# Reading an antibody interface with a TusA-related sulfurtransferase

The binder covers a surface built from two loops and the neighbouring helices of a TusA-related sulfurtransferase from Proteinivoraceae. One loop carries a cysteine and follows a strand with an exposed aspartate, while the helices offer a mix of hydrophobic and charged side chains.

Target sequence: MRKLDARGLACPEPLLMFKRELDLGGSFQLTVDSNVAKENISRFCNSKGVKYQLEEEGAEYTFKVGS

Starting antibody Fv: VH: QVQLVQSGAELKKPGSSVKVSCKASGYTSTYYTMNWVKQAPGQGLEWIGRIITRFDETHYNQDFKDKATLTVDKSTNTAYMELSSLRSEDTAVYYCARGGPDDIYDWGQGTLVTVSS VL: DIQMTQSPSTLSASVGDRVTITCKASENIFGLLSWYQQKPGKAPKLLIYGATYLHTGVPSRFSGSGSGTDFTLTISSLQPDDFATYYCGQFADYPLTFGQGTKVEVK

Predicted starting complex, target first:
Amino acid sequence: MRKLDARGLACPEPLLMFKRELDLGGSFQLTVDSNVAKENISRFCNSKGVKYQLEEEGAEYTFKVGS
Amino acid sequence: QVQLVQSGAELKKPGSSVKVSCKASGYTSTYYTMNWVKQAPGQGLEWIGRIITRFDETHYNQDFKDKATLTVDKSTNTAYMELSSLRSEDTAVYYCARGGPDDIYDWGQGTLVTVSS
Amino acid sequence: DIQMTQSPSTLSASVGDRVTITCKASENIFGLLSWYQQKPGKAPKLLIYGATYLHTGVPSRFSGSGSGTDFTLTISSLQPDDFATYYCGQFADYPLTFGQGTKVEVK
């Protein structure tokens, strides 16, 4: 499973990283430390029908896709 | 206590270049995104580009790709924007704006660049 | 490029008025939108980030709403300090773009 770290990044970078990994297919996870990034990756996934698991640890959010 | 302080106003002739600095203080994070924004007199805001310090990546608005060069000196926490081949259309206030998580941006005070013959 | 269109360009209002400013994106930007206030000779000041989050220190009379393509900044009861120009900015894709601004001035 590919593991991407988008912590400390301002929009649009976390969403663009997520989109690029999604286009590659297979399993990956991406971690953000922003409510804005978390909400907007979630909105993107919901709008596109992408299944994901979301884990919260403190102020960090990890999206897991394809697991 | 975070602060962005830009270099002072510049009066330049057409064809010359200018380098505007933006010094950050009070920040503890090592990763950030520094943006530059143009505001011509009486006009709105126009994004020039940004540098993403984690990746050493620069993204430019296509309209500024041949005009602006963005750099960062991490040892002094100072970002720079160089504008080349200055023309009267380049007369504007230029802002630096530092972004991090949640896209909360801190803005510098602005630097007036005046280009006149 | 994502075009941001603000309405109105100019708004005349009195202290105590409810003020509504809209911003429309040319494509879905989800909630990747911020609102800024700018007074003459000053840098823009962040009011709202992520479409709806009030930035620290901003009075609660300011609120943001919307998602997708249509966004609204509301000032519930205009105060003398609120006469300024307001900009929306999108952060969903490069290049980052702003609305053309809305000037709120004394009626």

Every structure and effect described here comes from a computer model's assessment of the interface, not from measurement. Antibody residues are marked HC (heavy chain) or LC (light chain) and numbered sequentially along each chain; residues without a chain label are the target's. Each round makes one or more replacements in the running best and is compared with it.

## Round 1: HC R50V/D102I and LC D93V

With HC R50V/D102I and LC D93V, predicted affinity decreases sharply. In the starting design, HC R50 in CDR-H2 hydrogen bonds to the backbone of target C11. HC D102 in CDR-H3 bonds to S34 and the backbone of N35 and V36, while LC D93 in CDR-L3 only grazes P12 and L16.

Valine and isoleucine side chains cannot make hydrogen bonds, which may explain the loss. However, the variant has no reliable pose, and the blame cannot be divided among the replacements. The starting design remains the running best.

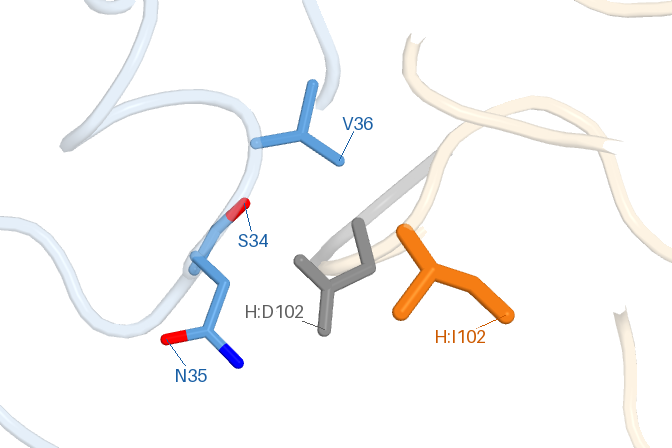
HC D102I near target S34, N35 and V36, with the variant laid onto the earlier pose, the old side chain gray, the new one orange and target residues blue. Only one of the repeated predictions is pictured each time, with dashes for its possible hydrogen bonds; the discussion ignores those that don't recur across predictions.

## Round 2: LC Y53W

LC Y53W is predicted to be tolerated, with no real gain. The CDR-L2 tyrosine rests against target V36 and E39 and hydrogen bonds to E39. Tryptophan keeps the packing but loses the bond, suggesting that this bond contributes little or that the larger ring compensates. Tyrosine stays.

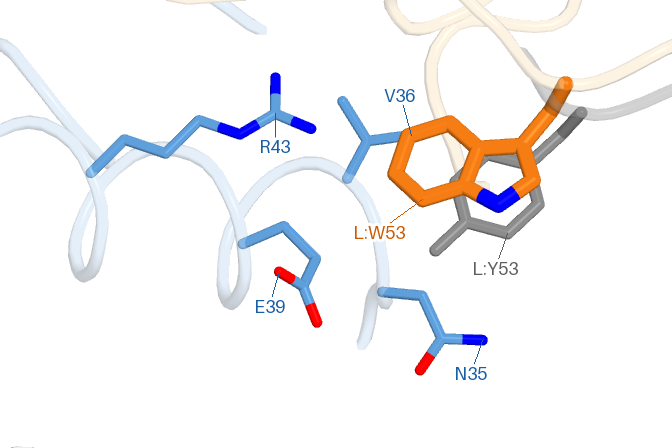
LC Y53W beside target N35, V36, E39 and R43.

## Round 3: LC F30Y

The modelled interface improves with LC F30Y. In CDR-L1, the phenylalanine lies against L15, R43 and F44 on the target's helices. Tyrosine preserves these contacts and also reaches N40. A ring with a polar tip plausibly suits a patch where hydrophobic and polar side chains meet. This variant becomes the running best.

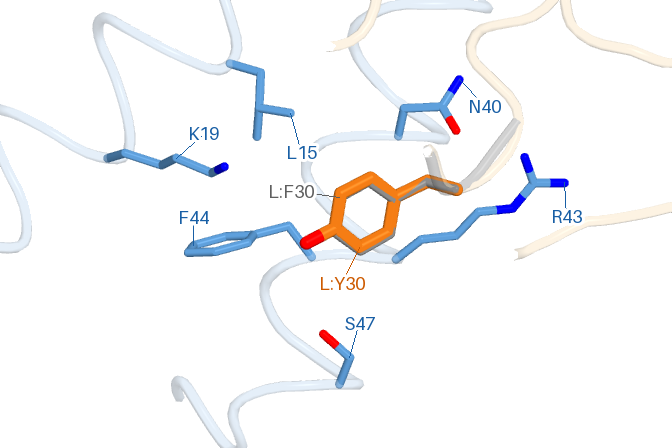
LC F30Y among target L15, K19, N40, R43, F44 and S47.

## Round 4: LC F91Q

LC F91Q leaves predicted affinity essentially unchanged. Both phenylalanine and glutamine at this CDR-L3 position touch target C11, so the contact does not appear to need an aromatic ring. The running best keeps phenylalanine.

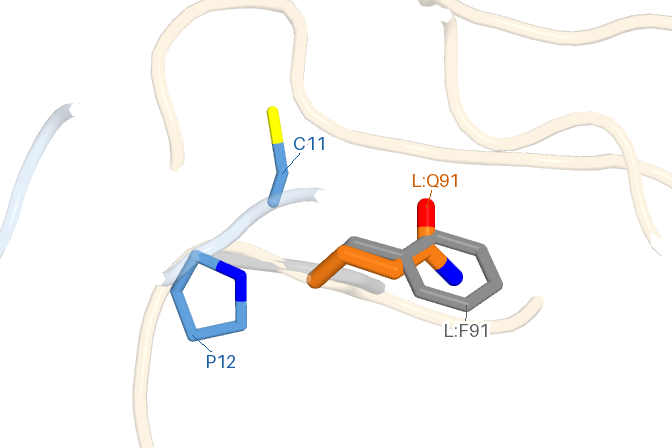
LC F91Q next to target C11 and P12.

## Round 5: HC D102L

HC D102L is predicted to be severely damaging. The aspartate sits against target S34 and V36 and accepts hydrogen bonds from the backbone of N35 and V36. With leucine, the model cannot place the antibody with confidence.

A carboxylate is well suited to backbone NH groups exposed at the start of a helix, whereas leucine is similar in size but offers them no partner. The same reasoning would apply to the isoleucine in round 1. Aspartate is retained.

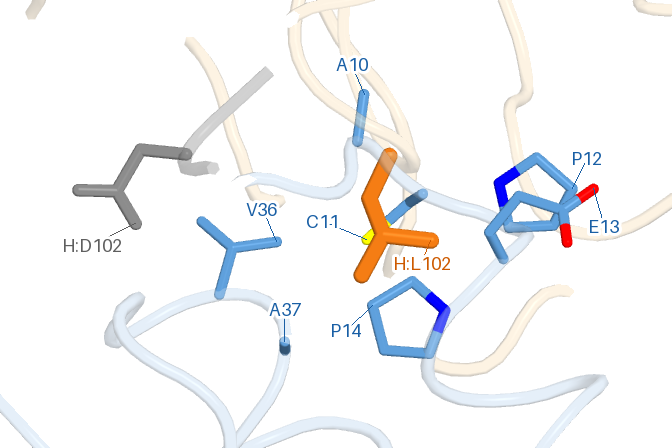
HC D102L, with the variant laid onto the earlier pose, shown with target A10, C11, P12, E13, P14, V36 and A37.

## Round 6: LC D93P

The calculation strongly disfavors LC D93P. The aspartate makes only glancing contact with target P12 and L16, yet the proline variant has no dependable binding pose. Direct contacts do not explain this. Proline restricts the backbone and removes its NH, so it may distort CDR-L3 and displace the adjacent LC Y94, which meets P12, E13 and L16. The replacement is dropped.

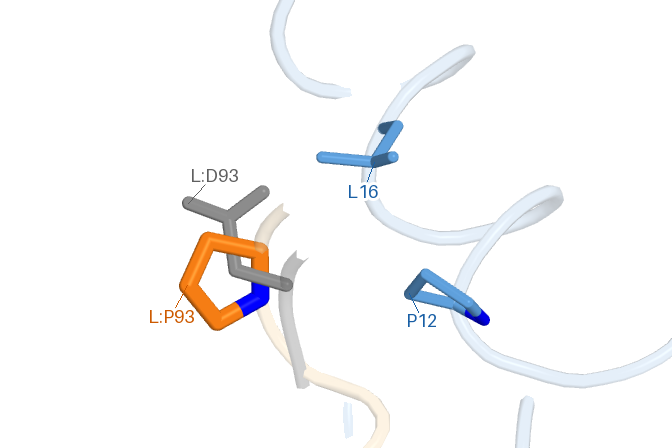
LC D93P near target P12 and L16.

## Round 7: HC G100T/P101K and LC F91Q

Predicted affinity increases with HC G100T/P101K and LC F91Q. Lysine at HC 101 keeps the proline's contacts with target G8, D33 and S34, including a hydrogen bond from its own backbone to S34, and adds a salt bridge to D33. HC G100 brushes L9 and A10, and the threonine brushes only A10. LC Q91 still touches C11.

Because LC F91Q alone was neutral, the CDR-H3 pair is the likelier source of the gain. The salt bridge is an attractive explanation, but neither HC replacement is tested alone. All three enter the running best.

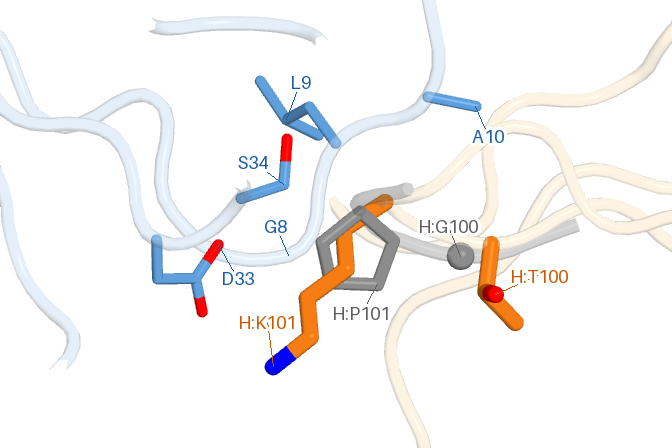
HC P101K and G100T with target G8, L9, A10, D33 and S34.

## Round 8: LC N28K

With LC N28K, the modelled interface deteriorates. The CDR-L1 asparagine makes slight contact with target S47, and lysine forms a hydrogen bond to it. The contacts therefore do not account for the decline. One possibility is that added positive charge is unwelcome near a helix carrying R43 and K48. Asparagine stays.

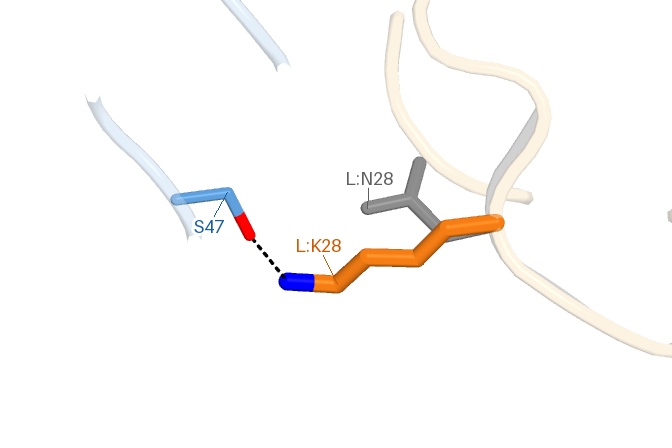
LC N28K beside target S47.

## Round 9: HC K101P and LC Y30F/Q91D

Combining HC K101P with LC Y30F/Q91D makes predicted affinity decrease steeply. Proline at HC 101 loses the salt bridge to target D33. Phenylalanine at LC 30 no longer lies against L15 or N40, although its backbone bonds to N40 and R43. Aspartate at LC 91 still meets C11, now placing a charge there.

Elsewhere, HC Y31 leaves G8, HC D103 loses its bond to the C11 backbone, and LC G31 loses its bond to N40. Undoing earlier changes and possibly burying a carboxylate could both contribute. None of the replacements is kept.

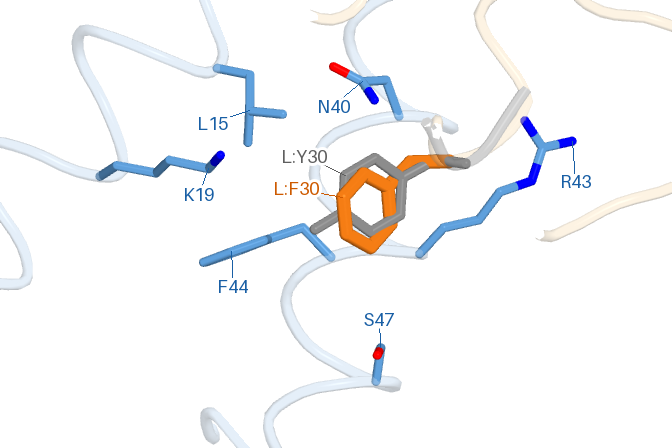
LC Y30F with target L15, K19, N40, R43, F44 and S47.

## Round 10: LC D93P

Tried on the updated running best, LC D93P is predicted to be highly damaging. Once more, an aspartate that scarcely reaches target P12 and L16 gives way to proline, and no trustworthy pose emerges. The changes from round 7 do not rescue it, consistent with a problem in the loop itself. Aspartate remains.

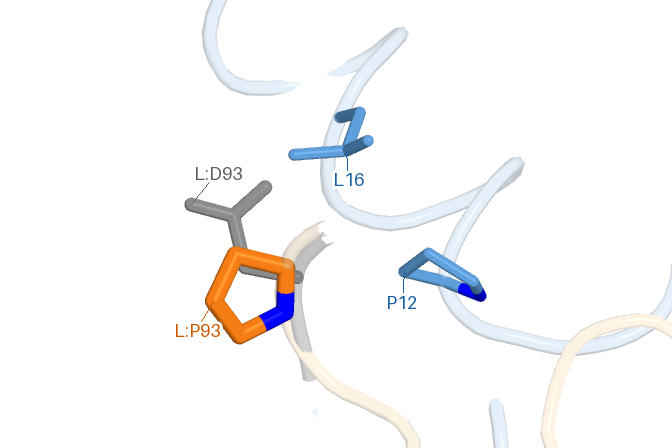
LC D93P near target P12 and L16, with the variant laid onto the earlier pose.

## Round 11: LC L32M

LC L32M is favored by the calculation. Leucine and methionine at this CDR-L1 position both nestle against target C11 and N40, so no new partner explains the gain. The unbranched, flexible methionine may simply fit that space better, with its polarizable sulfur suiting the nearby cysteine. It joins the running best.

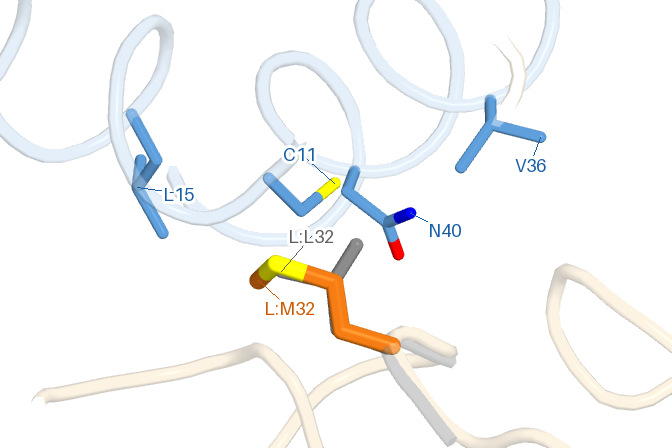
LC L32M among target C11, L15, V36 and N40.

## Round 12: HC T100Y

Predicted affinity decreases with HC T100Y. Neither threonine nor tyrosine does more than graze target A10, but the surrounding contacts shift. HC K101 gains a backbone-to-backbone bond with C11 while losing its packing against D33 and its bond to S34. HC D102 picks up contacts with S34 and V36, and HC R54 loses its salt bridge to D5.

The bulky ring probably rearranges CDR-H3, at a cost that the new contacts do not repay. Threonine is retained.

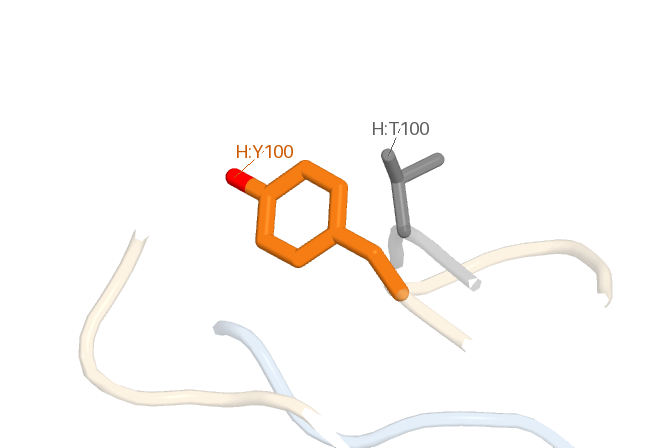
HC T100Y, with no target residue close enough to be drawn.

## Round 13: LC Y53L

LC Y53L makes little difference to the modelled interface. Leucine gives up both the packing and the hydrogen bond with target E39 and only skims V36. Together with the tryptophan result, this suggests that the position contributes little despite its visible contacts. The running best keeps tyrosine.

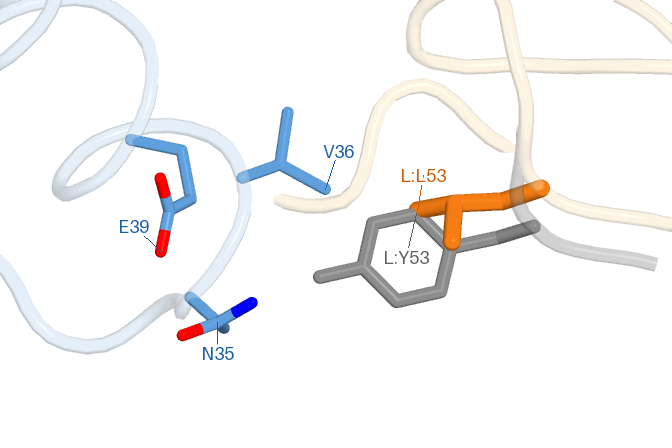
LC Y53L beside target N35, V36 and E39.

## Round 14: HC Y31Q/H59K and LC G31E

The modelled interface deteriorates markedly with HC Y31Q/H59K and LC G31E. In CDR-H1, HC Y31 covers target G8, whereas glutamine touches L9 and bonds to the R7 backbone. HC H59 in CDR-H2 just reaches E13, and lysine finds no consistent partner. At LC 31, glutamate trades the glycine's backbone bond to N40 for a salt bridge with R43.

HC R50 also switches from the C11 backbone to a salt bridge with E13. HC F55 leaves L9 and HC K101 loses its bond to the D33 backbone, although HC D102 gains contacts with S34 and V36. The new charge pairs apparently cannot offset the disturbed fit. No single replacement can be blamed, and all are discarded.

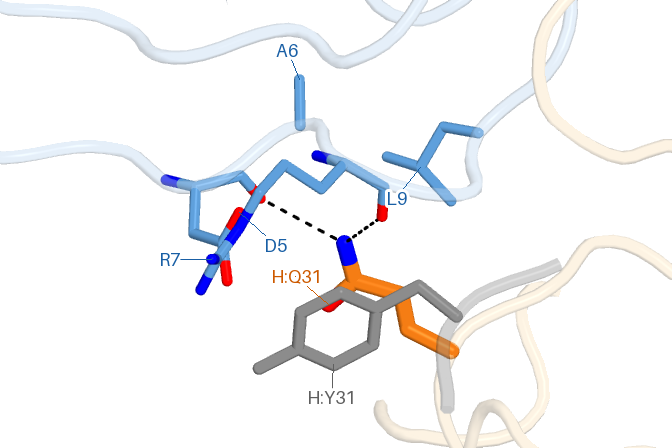
HC Y31Q with target D5, A6, R7 and L9, with the old binder laid onto the new pose.

## Round 15: HC I52L/R54Y and LC D93S

HC I52L/R54Y with LC D93S is disfavored by the calculation. In CDR-H2, leucine preserves the isoleucine's contact with target E13. HC R54 forms a salt bridge with D5 and bonds to the backbone of D5 and R7. Tyrosine loses these, keeping contact with L9 and bonding to the A10 backbone instead.

LC S93 lightly touches P12, and HC K101 loses its backbone bond to S34. Removing the arginine is a plausible cause, but it is not isolated, and every variant that alters LC D93 has fared worse. The running best is unchanged.

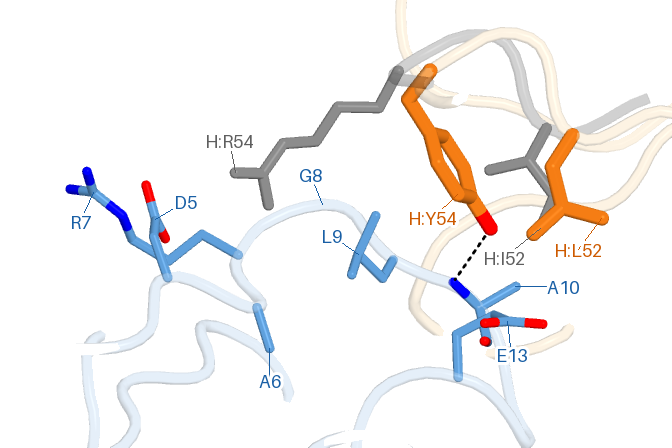
HC R54Y and I52L with target D5, A6, R7, G8, L9, A10 and E13.

## Round 16: HC D103G

With HC D103G, predicted affinity decreases. This CDR-H3 aspartate lies against target C11 and hydrogen bonds to its backbone, while glycine makes no lasting contact. LC M32 gains a contact with P12, but HC R54 loses its hold on L9 and the D5 backbone. The aspartate probably helps position the antibody on the cysteine loop, and it stays.

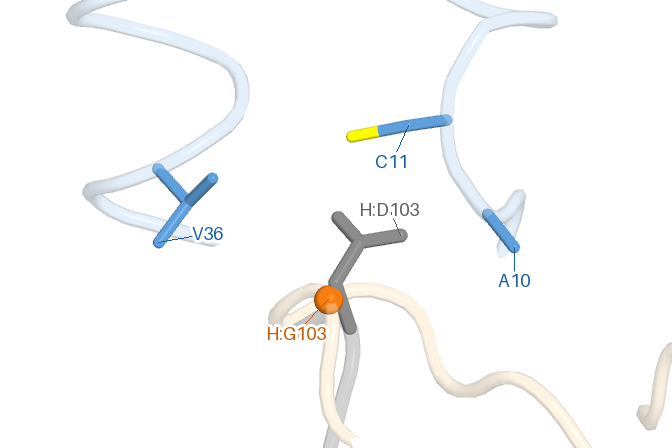
HC D103G near target A10, C11 and V36.

## The resulting design

The best design overall is the one from round 11, carrying HC G100T/P101K and LC F30Y/L32M/F91Q. Its interface is modelled with confidence, and its predicted binding is much better than that of the starting design.

Final sequence: VH: QVQLVQSGAELKKPGSSVKVSCKASGYTSTYYTMNWVKQAPGQGLEWIGRIITRFDETHYNQDFKDKATLTVDKSTNTAYMELSSLRSEDTAVYYCARGTKDDIYDWGQGTLVTVSS VL: DIQMTQSPSTLSASVGDRVTITCKASENIYGMLSWYQQKPGKAPKLLIYGATYLHTGVPSRFSGSGSGTDFTLTISSLQPDDFATYYCGQQADYPLTFGQGTKVEVK

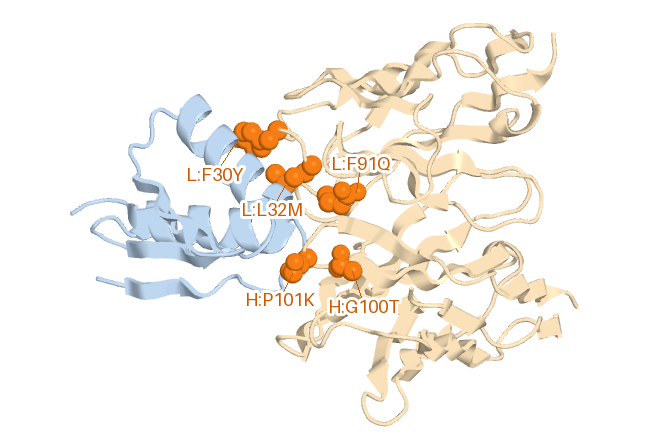
The whole final complex, with the target pale blue, the binder pale orange and side chains that differ from the start as orange spheres.

## What this target wants from a binder

The predictions favor surrounding target C11 with polar partners for its backbone, HC R50 and D103, and uncharged side chains for packing. Methionine is preferred over leucine at LC 32, while either phenylalanine or glutamine serves at LC 91. On the helices, tyrosine at LC 30 suits the L15, R43 and F44 patch, and LC Y94 covers P12, E13 and L16, although it was never varied.

The favored design also places HC R54 by target D5 and HC K101 by D33, though support for both basic residues comes from combined replacements. HC 102 appears to need its aspartate, even though that residue's contacts are not persistent in the final model. LC 53 is permissive.

The calculations argue against aliphatic replacements at HC 102, glycine at HC 103, a bulky ring at HC 100, proline at LC 93 and lysine at LC 28. They also caution against trading the existing backbone hydrogen bonds around C11 and N40 for new salt bridges.